User: How can a binder grip a site where aromatic and aliphatic side chains lie among charged ones? The target is PYRAB09690, an uncharacterized HTH-type transcriptional regulator from Pyrococcus abyssi.

Target: MTNASLDDLDRAILKLLKKDARLTIAEISNQLKKPESTVHFRIKKLQERGIIEKYTIIVGEPIKPRKLALVVLEIDMPIIEDFLERYIEYVTKTLSGFSEVLFVAKSGKEKIVALVGGESEESLLKFIEDNIESIPTLRNVMVFPISEIKKGDEIAGFLAEV

Starting minibinder: MSPLERRLRRLLRQLIEDAREGVSDEEFDAVRLEALRTIHDLLQAGYDDDEQFGLFMDAVGEARRISKARAAAQ

Co-folded model of the target and the binder:
């Protein structure tokens, strides 16, 4: 067993826990046909290596927002690079303070990407207009309302604030 | 209040007044850029990032609301 890679047993354990993290050692042992002591040791190692970082929940409605939009802010102004970076840090900090904003990331030197949630498309777009489009991004704010999630539909329930 | 702080306040007031008058985009952007350069000087002098950027964002946001209302009244 290498310290840098996962073997088939490790992956099988992770697959089961990804589906149901409440499975007991005994249940995993029975499903994989491996001794309980082996399963216990492998899980302990996965945690010590940081491969299992934590256990959490995915929330549903009404905590989970019903509508999502992807927002891209482009700051396209020729200013001193250190100053631009500090301004972007301020904008990302401001966006992170909204519970409606589920995710905020910097992209390159001049872009911020955010995922925003709301209860209806109307209220979602109103929030974006009032609180995000009003931010002086200098050049562009692009809003992409999401009509349907094809993969990863649990993302909103994972990211939603309680 | 320091001379840089007074300059920033003056520039931010000018942004709002320029929005009321409906100046060109070029005229508005020139004042906005000067305000940003003044903020840069304030930050180099050790002033707080959040405070200076907050004042800037409030003023630009107000100017944009005024311009939007002005266009709608046409």
């Amino acid at each position: 067993m290498t310290n840098a890679s996962l073997d088939d047993l490790d992956r099988a354990i992770l697959k089961l826990l990804k589906k149901d993290a409440r499975l007991t050692i005994a249940e995993i042992s029975n499903q994989l046909k491996k001794p309980e002591s082996t399963v216990h040791f492998r899980i302990k190692k996965l945690q010590e290596r940081g491969i299992i970082e934590k256990y959490t929940i995915i929330v549903g409605e009404p905590i989970k927002p019903r509508k999502l939009a992807l927002v891209v802010l482009e700051i396209d102004m020729p200013i001193i690079e250190d100053f631009l970076e500090r301004y972007i840090e301020y904008v990302t900090k401001t966006l992170s303070g909204f519970s409606e904003v589920l995710f905020v990331a910097k992209s390159g030197k001049e872009k911020i990407v955010a995922l925003v949630g709301g209860e209806s498309e109307e209220s979602l777009l109103k929030f974006i207009e009032d609180n995000i489009e009003s931010i002086p991004t200098l050049r562009n704010v692009m809003v992409f309302p999401i009509s349907e999630i094809k993969k990863g539909d649990e993302i909103a329930g994972f990211l939603a604030e309680v | 209040m320091s001379p840089l702080e007074r300059r920033l306040r003056r520039l931010l007031r000018q942004l709002i007044e320029d929005a009321r008058e409906g100046v060109s985009d070029e005229e508005f952007d020139a004042v906005r850029l000067e305000a940003l350069r003044t903020i840069h000087d304030l930050l180099q002098a050790g002033y707080d990032d959040d405070e200076q950027f907050g004042l800037f964002m409030d003023a630009v946001g107000e100017a944009r609301r005024i311009s939007k209302a002005r266009a709608a009244a046409q």

Model: It has to cover the oily surface while leaving polar groups a partner or access to water. All structures and outcomes here are computed, not measured. Residues numbered up to 74 below are the binder's, and higher ones are the target's.

User: What comes of leucine 33 to tyrosine, aspartate 50 to tyrosine, methionine 57 to leucine and lysine 68 to arginine?

Model: Predicted affinity decreases, and no reliable pose emerges. Tyrosine cannot keep Asp50's salt bridge to target Lys93, which may contribute.

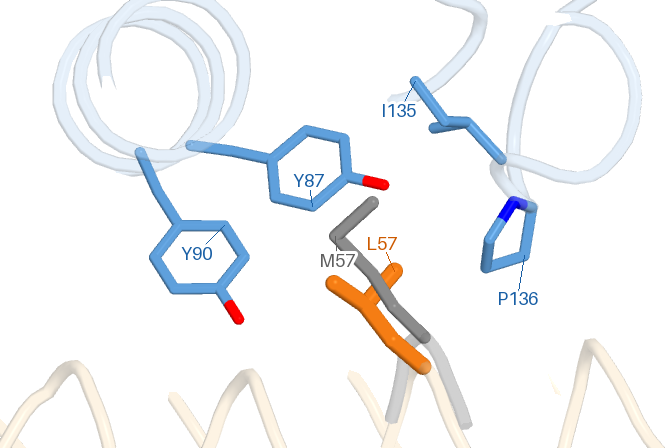
Methionine 57 to leucine near Tyr87, Tyr90 and Pro136, with the old side chain gray, the new orange and target residues blue. Here and below, any dashes link polar atoms that lie close in one sampled model; the description keeps to bonds found in a majority of the models.

User: And histidine 40 to asparagine with alanine 59 to valine?

Model: The calculation strongly disfavors the pair. His40 lies against target Ile80 and Phe83, while Ala59 has no steady contact. The edited binder cannot be placed confidently, leaving the cause unclear.

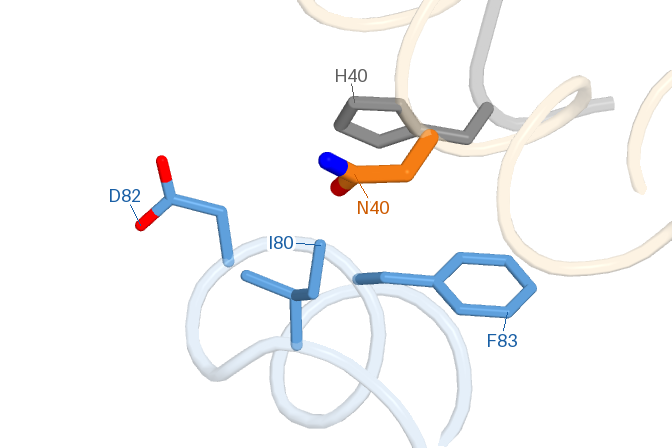
Histidine 40 to asparagine beside target Ile80 and Phe83.

User: What about leucine 43 to phenylalanine and methionine 57 to valine?

Model: Predicted affinity is about unchanged, so the start remains the parent sequence. Position 43 keeps target Arg86 but loses Phe83, and the shorter Val57 retains only Pro136. A new hydrogen bond from binder Arg64 to the Ser134 backbone may compensate.

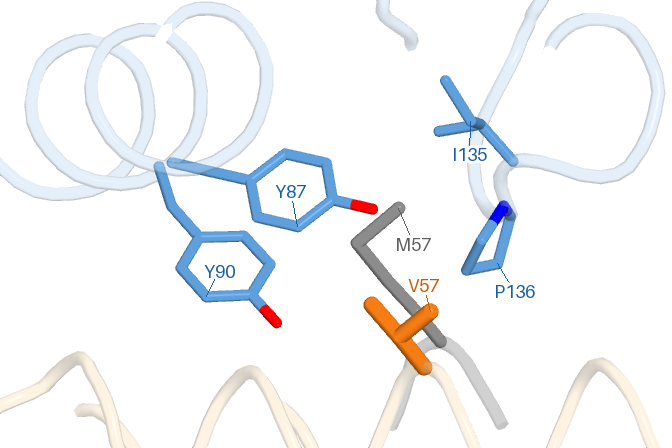
Methionine 57 to valine near target Tyr87, Tyr90 and Pro136.

User: Glutamine 44 to arginine and glycine 61 to arginine?

Model: Predicted affinity increases, and both edits enter the parent sequence. Gly61 only grazes target Ser134, whereas the long Arg61 hydrogen-bonds to it and to the Asn131 backbone. Arg44 has no steady contact here, making Arg61 the likelier contributor.

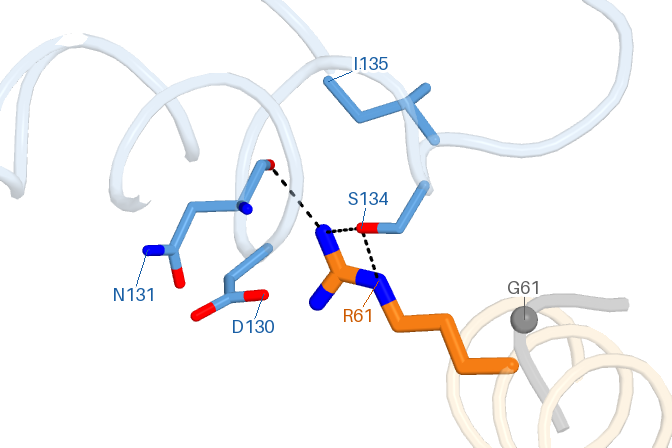
Glycine 61 to arginine beside target Asn131 and Ser134.

User: How does histidine 40 to asparagine fare with leucine 43 to phenylalanine?

Model: The calculation favors the pair, and both are kept. Asn40 gives up target Ile80 but stays on Phe83 and hydrogen-bonds to Arg86, against which Phe43 rests. An amide and a ring plausibly suit that flat, charged group, though the earlier trials suggest context matters.

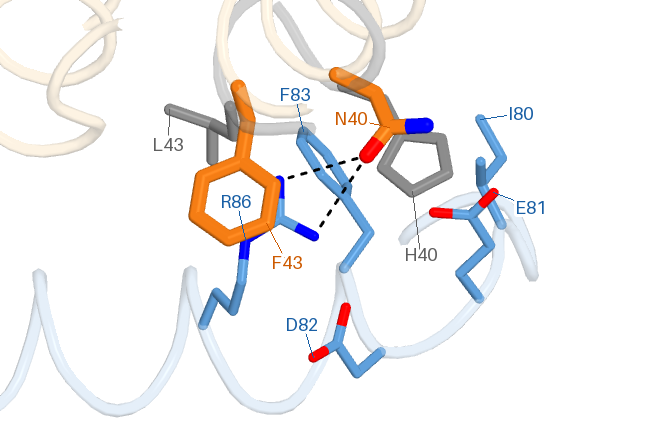
Histidine 40 to asparagine and leucine 43 to phenylalanine near target Phe83 and Arg86.

User: Arginine 32 to glutamate, arginine 44 to aspartate, aspartate 49 to glutamate and methionine 57 to threonine?

Model: Predicted affinity decreases. In the parent sequence, Arg44 now forms a salt bridge with target Glu81, which a like-charged aspartate cannot keep. Glu49 still pairs with Arg86 and Thr57 hydrogen-bonds to Tyr90, but Asn40 loses its bond to Arg86. Either loss may matter.

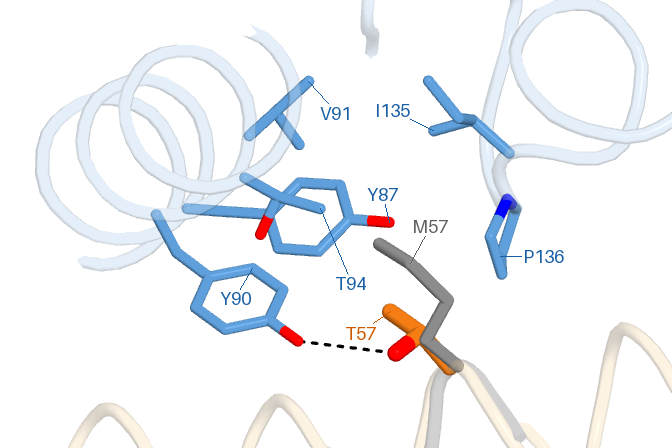
Methionine 57 to threonine near target Tyr87, Tyr90 and Pro136.

User: What follows from phenylalanine 53 to isoleucine, methionine 57 to tryptophan, arginine 61 to tyrosine and lysine 68 to tyrosine?

Model: Predicted affinity holds about level, and nothing is kept. Trp57 spreads further across the target and hydrogen-bonds to Tyr87, perhaps offsetting the loss of Arg61's hydrogen bonds, Lys68's salt bridge to Glu129 and Phe53's contact with Arg86.

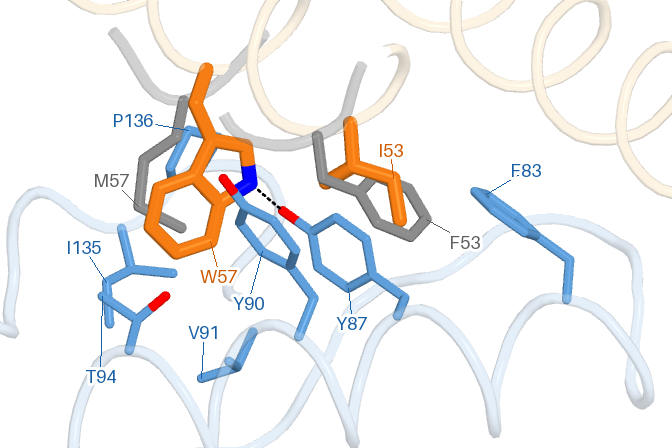
Methionine 57 to tryptophan and phenylalanine 53 to isoleucine near target Phe83, Tyr87 and Tyr90.

User: Phenylalanine 56 to tryptophan with methionine 57 to valine?

Model: Predicted affinity decreases sharply. Phe56 sits on target Pro136 and Thr137, and Met57 on Tyr90 and Pro136. Without a trustworthy new pose, contacts cannot explain the drop.

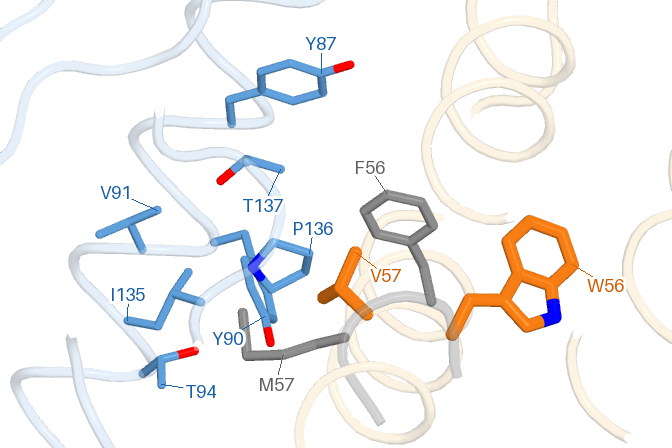
Phenylalanine 56 to tryptophan and methionine 57 to valine near target Tyr90, Pro136 and Thr137.

User: And aspartate 29 to glutamate, arginine 32 to asparagine, arginine 37 to tyrosine and methionine 57 to valine?

Model: This set is favored by the calculation and joins the parent sequence. Tyr37 covers target Ile80, where Arg37 had no steady partner. Val57 keeps Pro136 but leaves Tyr90, and Glu29 and Asn32 make no lasting contact. Burying the nonpolar Ile80 may help, although no edit is isolated.

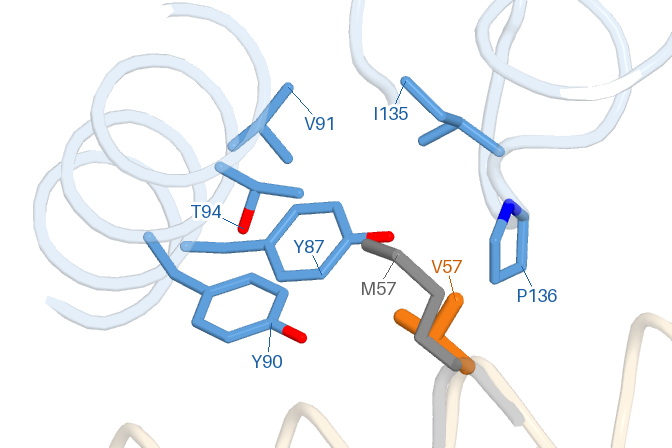
Methionine 57 to valine beside target Tyr90 and Pro136.

User: Asparagine 40 to glutamine, phenylalanine 43 to glutamate, phenylalanine 56 to valine and arginine 64 to leucine?

Model: The calculation strongly disfavors them, and the pose is uncertain. The edits remove the rings lying on target Arg86 and Pro136, and leucine cannot reproduce Arg64's hydrogen bonds to the Ser134 and Ile135 backbone. Any of these could contribute.

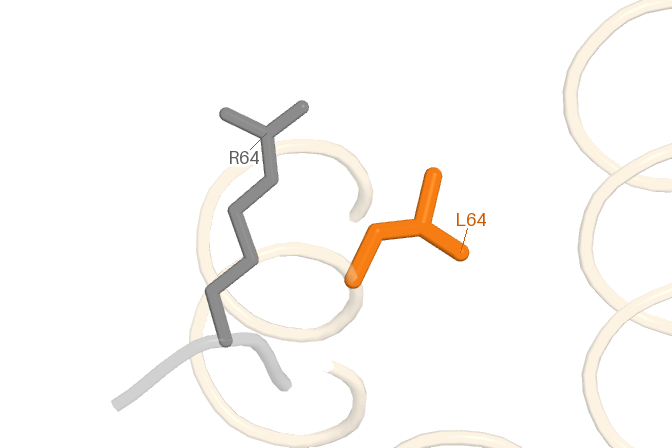
Arginine 64 to leucine, with the old binder laid onto the new pose and no target residue close enough to draw.

User: What about phenylalanine 56 to tryptophan, alanine 59 to valine, valine 60 to methionine and serine 67 to alanine?

Model: Predicted affinity increases, and all are carried forward. The larger Trp56 keeps target Pro136 and Thr137 while reaching Met77 and Tyr87. Met60 stays on Pro136, and the other two lack steady contacts. Wider coverage may help, but Trp56 with Val57 was strongly disfavored earlier, so any benefit seems to depend on the surrounding sequence.

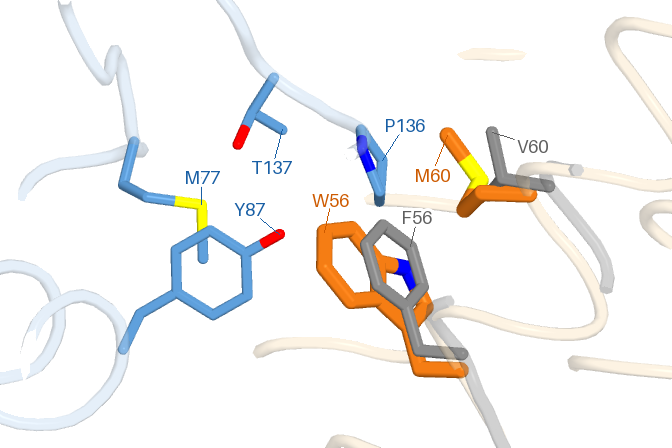
Phenylalanine 56 to tryptophan and valine 60 to methionine near target Met77, Tyr87 and Pro136.

User: Phenylalanine 43 to leucine and valine 57 to threonine?

Model: This trial is disfavored by the calculation. Leu43 adds target Phe83, and Thr57 adds Tyr87 and a hydrogen bond to Tyr90. However, binder Leu33 and Leu36 lose Pro78 and Met77 respectively, and Asn40 loses its bond to Arg86, which may outweigh the gains.

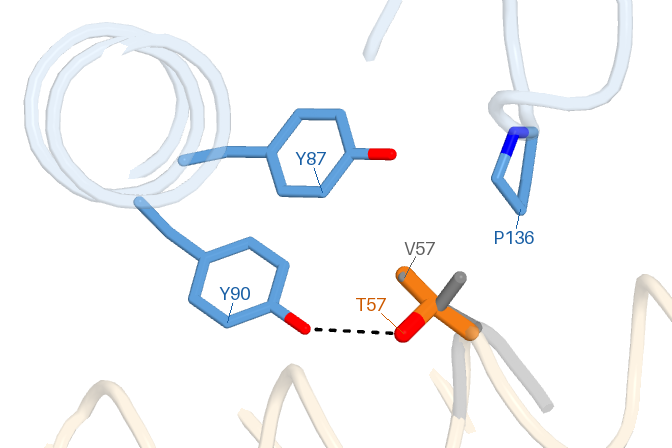
Valine 57 to threonine near target Tyr87, Tyr90 and Pro136.

User: Tryptophan 56 to tyrosine with valine 57 to phenylalanine?

Model: Predicted affinity barely moves, so the parent sequence stands. Tyr56 lets go of target Met77 and Tyr87, while Phe57 picks up Tyr87, Tyr90 and Ile135. Bulk at one position may substitute for bulk at its neighbor.

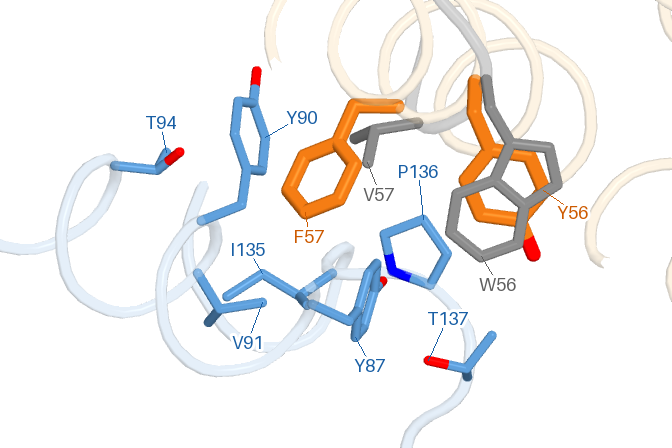
Tryptophan 56 to tyrosine and valine 57 to phenylalanine near target Tyr87, Tyr90 and Pro136.

User: Tyrosine 37 to valine, phenylalanine 43 to tyrosine, tryptophan 56 to leucine and valine 57 to leucine?

Model: There is a large decrease in predicted affinity. The pose shifts: position 37 trades target Ile80 for Ile79, Leu56 has no steady contact, and binder Leu36 leaves Met77 and Pro78. Tyr43 and Leu57 gain Phe83, apparently too little to replace the lost packing.

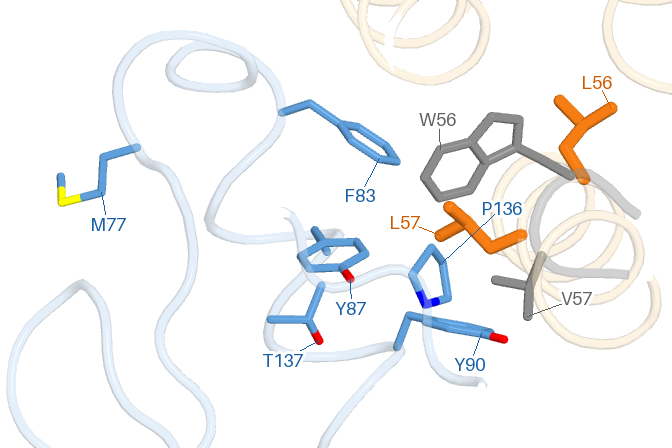
Tryptophan 56 to leucine and valine 57 to leucine near target Met77, Phe83 and Tyr87.

User: Glutamine 14 to arginine and valine 57 to threonine?

Model: Predicted affinity stays about the same, and neither is kept. Position 14 has no steady contact either way, and Thr57 again hydrogen-bonds to target Tyr90. Threonine thus seems tolerated, pointing to Leu43 as the likelier liability in their earlier pairing.

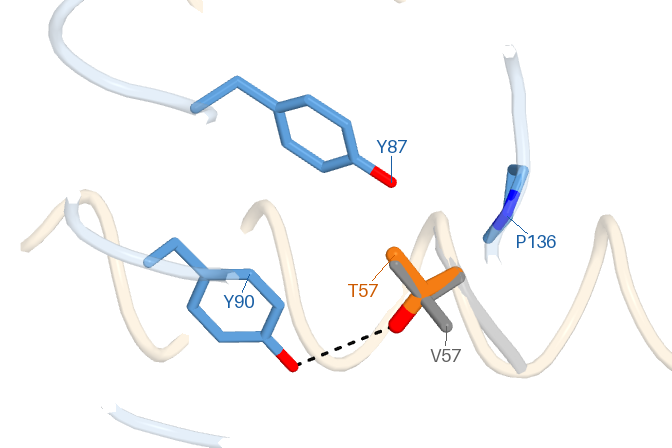
Valine 57 to threonine beside target Tyr87, Tyr90 and Pro136.

User: Which design comes out best, and what does this target want?

Model: The current parent sequence, with predicted affinity far above the start and a confidently modelled interface: MSPLERRLRRLLRQLIEDAREGVSDEEFEAVNLEALYTINDLFRAGYDDDEQFGLWVDVMREARRIAKARAAAQ

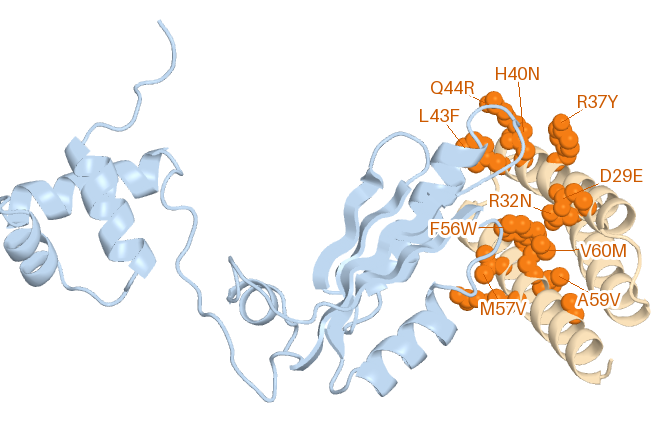
The final complex, with the target pale blue, the binder pale orange and side chains differing from the start as orange spheres.

The predictions favor a nonpolar core: binder Leu36, Ile39 and Phe53 on target Phe83, Tyr37 on Ile80, and Trp56, Val57 and Met60 around Pro136. They lean toward aromatic rings at 43 and 56, while 57 accepts varied sizes in suitable combinations.

Around that core they favor complementary polar groups: binder Asn40 and Asp49 for target Arg86, Asp50 for Lys93, Arg44 for Glu81, and Arg61 and Arg64 for the backbone near Ser134. They disfavor sets that put an aliphatic residue at 56 or an acid at 43 or 44. Every trial combines edits, so these preferences remain inferences.